The target was the thiamine biosynthesis protein ThiS from Pandoraea.

Target sequence: MATVTFAPAIQRHVPVDEQRVDGANVQEVLAQCVAQTPALRGYLFNDQGRLRAHVAVFVDGRLIRDRRTLGDALTGASSVYVAQALSGG

Starting minibinder sequence: SEEYRRKMRQIVANFVRAIRYMKRMLAGSSPEEIRRAIREILEFFLEDVDDDPEIQRVLREVAERL

Here is the predicted structure of the unmutated complex.
């Protein structure tokens, strides 16, 4: 299971806590997070299903490389951090 | 303005938190690897801040001190 942590800026808008979810890549892990907390969908993804431009996703301290497919591979020890660059004004 | 300063503080706080998270995960990495990771995060934030020169300057200064 990967551990997913959400930055405080996101938590102010969506009542979400740290989650442990299964997934072989970032796409699957974020899909599981949305399944557990549906309010996350609109906050993380646009109407086209793409990651919103101001949402940053890190795997083990490094920004993901594939924002289009979210195909960055994960292991059971992976840490995922979801943050935003700008205030959600 | 107060709204602008609050926006600035929030952006800087988000940036610092991302850097601290990165450092925690990359503990034991070389200083060069840490500097590269900081640059990647900085570039992400600089792209998203509306071409505001003051915010960009502050982010660069913070990155140099972290």
């Amino acid at each position: 299971m990967a551990t997913v942590t959400f930055a405080p800026a996101i938590q102010r808008h969506v009542p979400v806590d740290e989650q442990r979810v299964d997934g072989a890549n970032v796409q699957e892990v974020l899909a599981q997070c949305v399944a557990q907390t549906p309010a996350l969908r609109g906050y993380l993804f646009n109407d086209q299903g793409r990651l919103r431009a101001h949402v940053a996703v890190f795997v083990d301290g490094r920004l993901i490389r594939d924002r289009r497919t979210l195909g960055d591979a994960l292991t059971g020890a992976s840490s995922v951090y979801v943050a935003q660059a700008l205030s959600g004004g | 303005s107060e709204e602008y300063r609050r926006k600035m503080r929030q952006i800087v706080a988000n940036f610092v938190r991302a850097i601290r998270y990165m450092k925690r995960m990359l503990a034991g990495s070389s200083p060069e690897e840490i500097r590269r990771a900081i640059r990647e995060i900085l570039e992400f934030f600089l792209e998203d801040v509306d071409d505001d020169p003051e915010i960009q300057r502050v982010l660069r200064e913070v990155a140099e001190r972290l």

All structures and binding changes described here were predicted computationally, not measured.

## Trial 1

Tyr21Gln + Ile41Glu replaced two binder residues that lay against target Phe58. Tyr21, on the first helix, also touched target Gly61 and Tyr81 and hydrogen-bonded to Ser79 and the Gly61 backbone.

Predicted binding was far weaker, and the starting design remained the template, the design on which the next trial was built. The variant could not be placed reliably on the target. Polar side chains probably suited the Phe58 surface poorly, though neither substitution was tested alone.

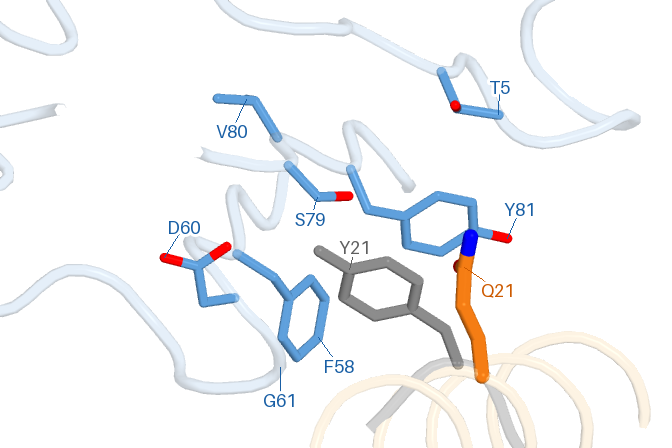
Tyr21Gln laid onto the starting pose near target Phe58, Ser79 and Tyr81, with the old side chain gray, the new one orange and target residues blue. Throughout, dashed lines are the polar contacts of just the one model drawn; the text goes by what most predictions agree on, which may be fewer bonds.

## Trial 2

Glu40Arg reversed the charge of a second-helix residue that formed a salt bridge with target Arg62.

Predicted binding was essentially unchanged, and the template was kept. Arg40 rested on target Leu63 and hydrogen-bonded to its backbone, while binder Ile41 also reached Leu63. These gains may have offset the lost salt bridge.

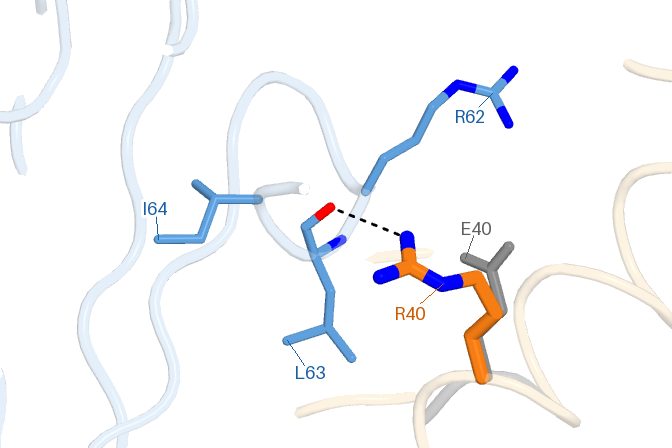
Glu40Arg beside target Arg62, Leu63 and Ile64.

## Trial 3

Asp48Asn removed a negative charge from the second helix, where the aspartate touched target His54, Ala85 and Leu86.

Predicted affinity increased, and the variant became the template. Asn48 retained only the His54 contact, so added packing did not explain the gain. A neutral amide may have been easier to shield from water than a carboxylate.

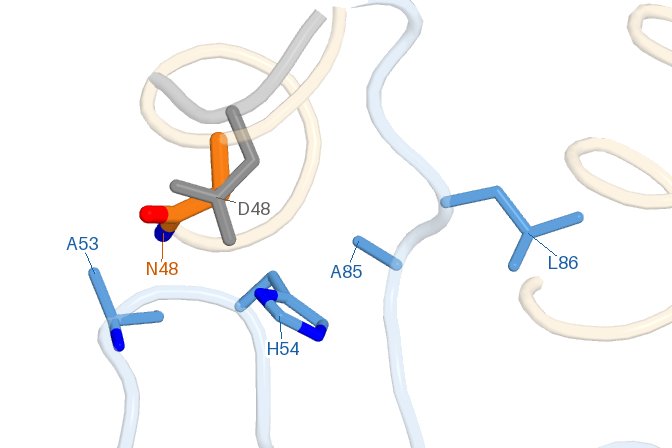
Asp48Asn with target His54, Ala85 and Leu86.

## Trial 4

Tyr21Ile replaced the binder ring that lay against target Phe58, Gly61 and Tyr81 and hydrogen-bonded to Ser79.

The variant scored far below the template and was dropped. Ile21 touched target Pro8 and Tyr81 but missed Phe58 and made no bond to Ser79. Other contacts shifted too, with binder Ala18 leaving Phe58 and binder Asn14 losing its bond to the target Gln84 backbone. Hydrophobicity alone seemed insufficient here, without tyrosine's reach, flat ring and hydroxyl.

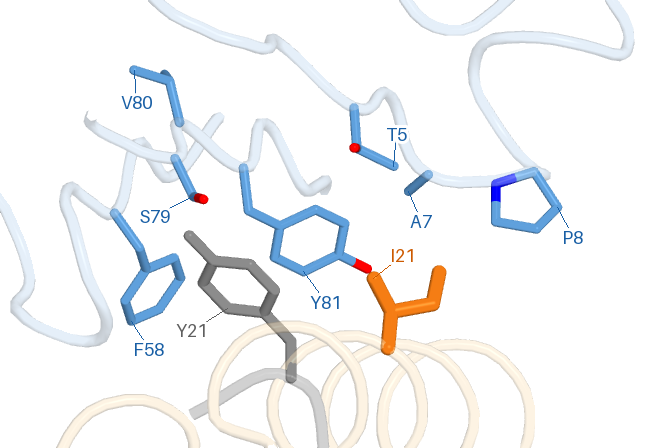
Tyr21Ile among target Pro8, Phe58, Ser79 and Tyr81.

## Trial 5

Ile11Phe + Phe44Ile altered both binding helices. Ile11 had touched target Leu86, while Phe44 sat among target His54, Val55, Ala56, Leu63, Arg67 and Ala85.

Predicted binding was greatly reduced, and the template stayed. No dependable bound arrangement emerged. Isoleucine may have underfilled the site at position 44, or the ring at position 11 may have crowded the target.

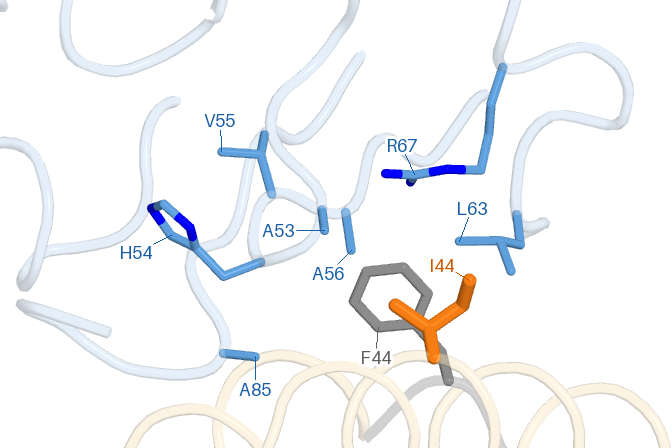
Phe44Ile with target His54, Ala56, Leu63 and Ala85.

## Trial 6

Ile11Val + Ile41Asn shortened the binder side chain next to target Leu86 and made the one on target Phe58 polar.

The pair was expected to hurt binding severely and was not kept. Val11 touched target Ser87, and Asn41 still met Phe58. An amide pressed against an aromatic ring could have lacked hydrogen-bond partners, although a cost from Val11 could not be excluded.

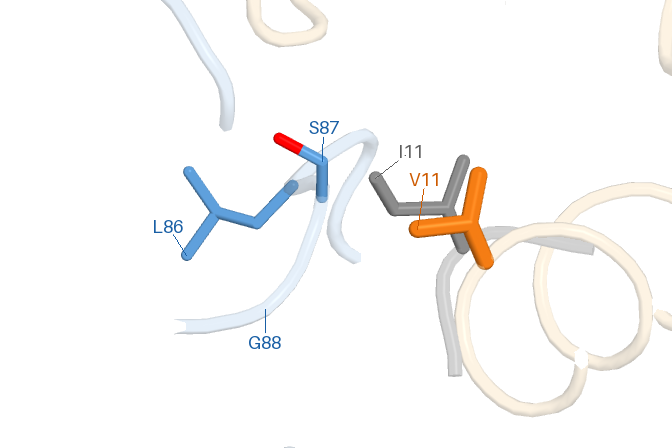
Ile11Val near target Leu86, Ser87 and Gly88.

## Trial 7

Ala37Glu + Glu40Arg changed neighboring turns of the second helix. Ala37 had only grazed target Arg62, whereas Glu40 formed a salt bridge with it.

Predicted binding was improved, and both substitutions entered the template. Glu37 took over the salt bridge, while Arg40 lay on target Leu63 and hydrogen-bonded to the backbones of Leu63 and Ile64. Since Glu40Arg alone had made little difference earlier, the gain probably depended on Glu37, by itself or in partnership with Arg40.

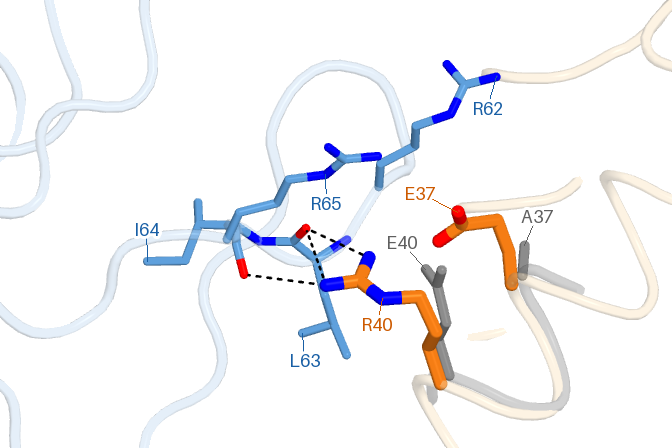
Ala37Glu + Glu40Arg along the target loop from Arg62 to Arg65.

## Trial 8

Gln10Asn + Ile11Thr shortened two first-helix residues that touched target Ser87. Gln10 also hydrogen-bonded to the target Gly88 backbone.

The variant scored about level with the template and was set aside. Both new residues bonded to the Gly88 backbone, and Thr11 stayed against Ser87, which binder Asp50 now reached too. The target's glycine-rich tail was perhaps flexible enough to adapt. This tolerance at position 11 also hinted that Ile41Asn had been the costlier substitution in trial 6.

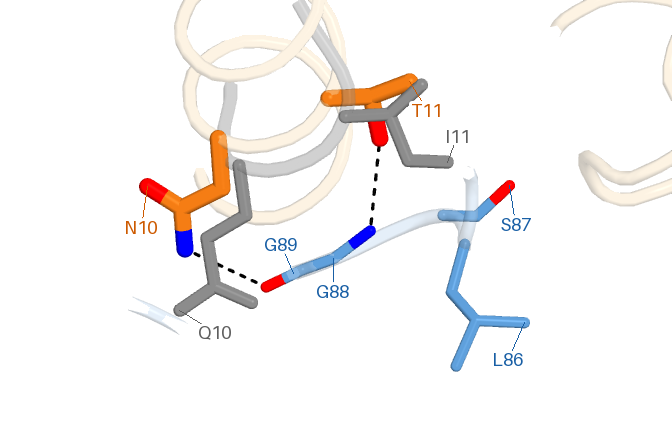
Gln10Asn + Ile11Thr beside the target tail from Leu86 to Gly89.

## Trial 9

Leu26Tyr + Asn48Leu enlarged a first-helix residue that touched target Arg62 and put a hydrophobic side chain where asparagine met target His54.

Predicted affinity decreased sharply, so neither substitution was retained. Tyr26 touched target Gly61 and hydrogen-bonded to Arg62, and Leu48 contacted target Ala53, His54 and Leu86. However, binder Lys7 and Ile11 left target Ser87, and binder Phe44 lost His54. The new side chains may have made their contacts at the expense of the overall fit, but their separate effects were unresolved.

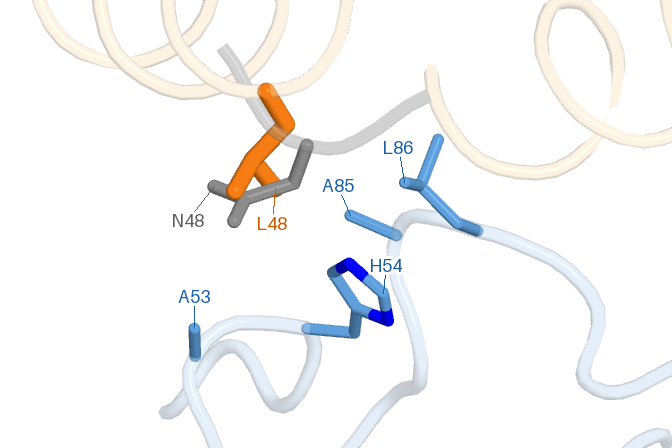
Asn48Leu with target Ala53, His54 and Leu86.

## Trial 10

Glu37Ile removed the binder carboxylate that lay against target Arg62 and paired with its charge.

Predicted binding was weaker, and the template kept Glu37. Ile37 still touched Arg62 but could form no salt bridge, and binder Arg40 lost its hold on target Leu63. Packing apparently could not replace charge pairing here.

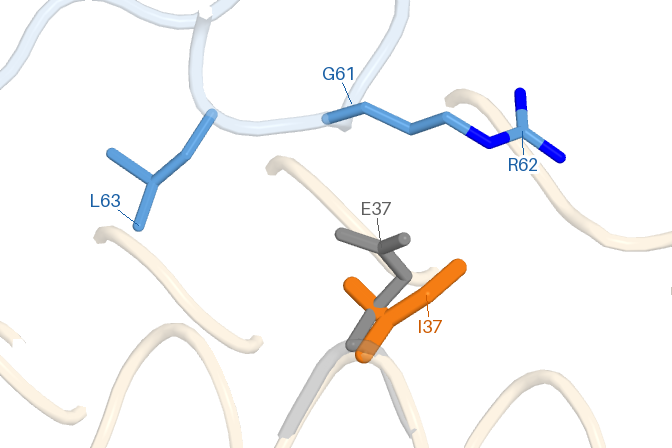
Glu37Ile near target Gly61, Arg62 and Leu63.

## Trial 11

Glu33Asp shortened an acidic second-helix residue that had only marginal contact with target Arg62.

Predicted affinity stayed about the same, and the template was retained. Asp33 formed a salt bridge with Arg62, which may have added little because binder Glu37 already paired with that arginine.

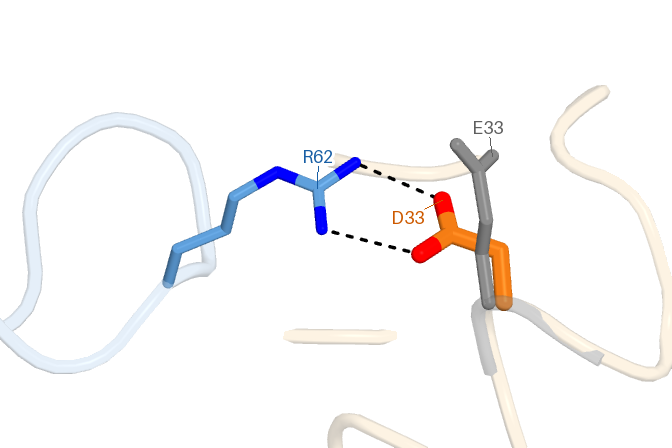
Glu33Asp beside target Arg62.

## Trial 12

Leu26Pro + Glu37Lys changed two binder residues that rested on target Arg62, with Glu37 also forming a salt bridge.

Predicted binding was much weaker, and the variant was discarded. Its position on the target was too uncertain to assign contacts. Proline could have distorted the first helix, and lysine could have repelled Arg62; either or both might have been responsible.

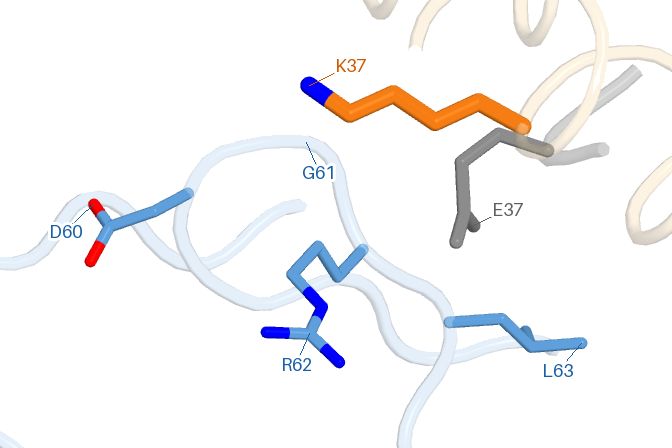
Glu37Lys near the target loop from Asp60 to Leu63.

## Trial 13

Lys7Arg + Gln10Glu altered two first-helix residues in contact with target Ser87. Gln10 also bonded to the target Gly88 backbone.

The pair was expected neither to help nor to hurt appreciably, and was not carried forward. Both new residues touched Ser87, but the Gly88 hydrogen bond disappeared, suggesting that it had contributed little.

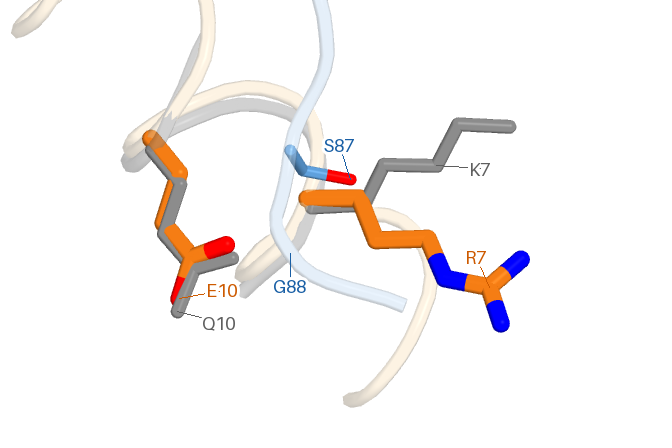
Lys7Arg + Gln10Glu with target Ser87 and Gly88.

## Trial 14

Ile38Lys placed a positive charge at a second-helix position with no persistent target contact.

The variant scored above the template and replaced it. Lys38 made no lasting contact either, but neighboring Glu37 now formed a salt bridge with target Arg65. The effect was presumably indirect, perhaps a small adjustment of the helix, and the contacts did not establish its cause.

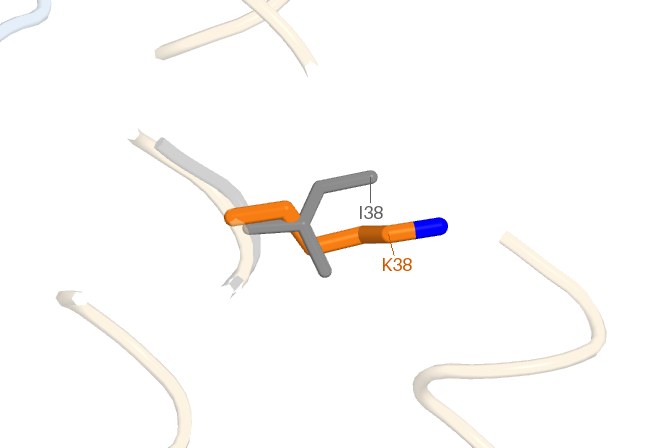
Ile38Lys, with no target residue close enough to be drawn.

## Trial 15

Glu37Ser replaced the binder glutamate that now lay against target Arg62 and formed a salt bridge with target Arg65.

Predicted affinity decreased, and Glu37 stayed in the template. Ser37 merely brushed Arg62 and made no salt bridge. As with isoleucine, the likely cost was the loss of negative charge beside an arginine-rich loop.

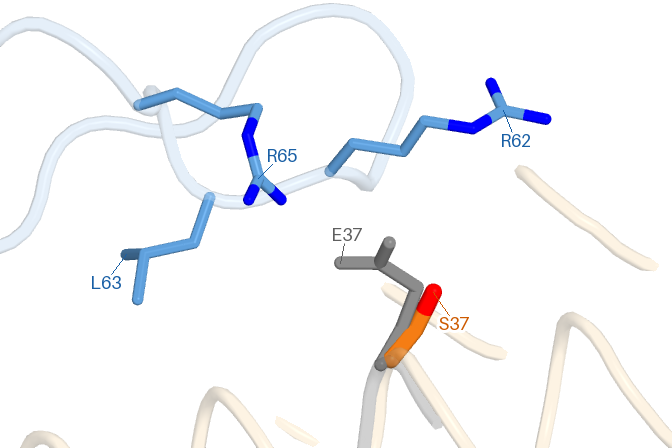
Glu37Ser with target Arg62, Leu63 and Arg65.

## Trial 16

Gln10His replaced a binder amide that touched target Ser87 and hydrogen-bonded to the backbones of Gly88 and Gly89.

Predicted binding was practically unchanged, so the template stood. His10 kept only the Ser87 contact, again suggesting that hydrogen bonds from this position to the target's tail were dispensable.

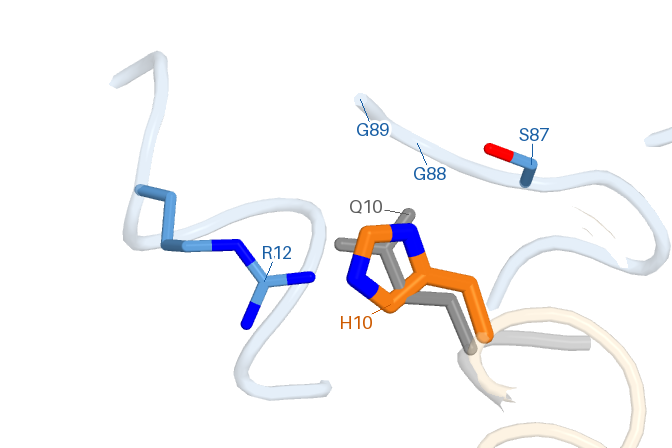
Gln10His near target Arg12, Ser87, Gly88 and Gly89.

## What the predictions favored

The best design came from trial 14 and carried Ala37Glu + Ile38Lys + Glu40Arg + Asp48Asn. Its predicted binding was far stronger than that of the starting design, and its interface was modelled with confidence.

Final sequence: SEEYRRKMRQIVANFVRAIRYMKRMLAGSSPEEIRREKRRILEFFLENVDDDPEIQRVLREVAERL

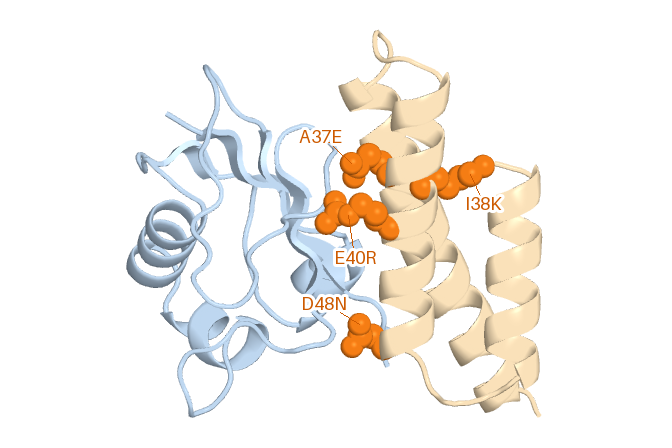
The whole final complex, with the target pale blue, the binder pale orange and side chains that differ from the start as orange spheres.

The predictions favored a binder that covered the target's strands with aromatic and hydrophobic side chains. The clearest case was Tyr21, whose ring met target Phe58 and Tyr81 while it hydrogen-bonded to Ser79. Binder Ile41 on target Phe58 and binder Phe44 near target Ala56 and Leu63 also appeared important, although each was changed only alongside another substitution.

Around this core, the target's Arg62 to Arg65 loop was best matched by glutamate at binder position 37, accompanied by Arg40 bonding to the loop backbone. Neutral asparagine was preferred to aspartate at position 48, beside target His54, and lysine to isoleucine at position 38, away from direct contact. Binder positions 7, 10 and 11, facing the target's tail, tolerated several polar substitutions without predicted gain, and position 33 accepted either acid.

The predictions argued against giving up tyrosine at position 21 or the negative charge at 37. With less certainty, because these substitutions came in pairs, they also disfavored a polar residue at 41, a smaller one at 44, phenylalanine at 11, leucine at 48, and proline or tyrosine at 26.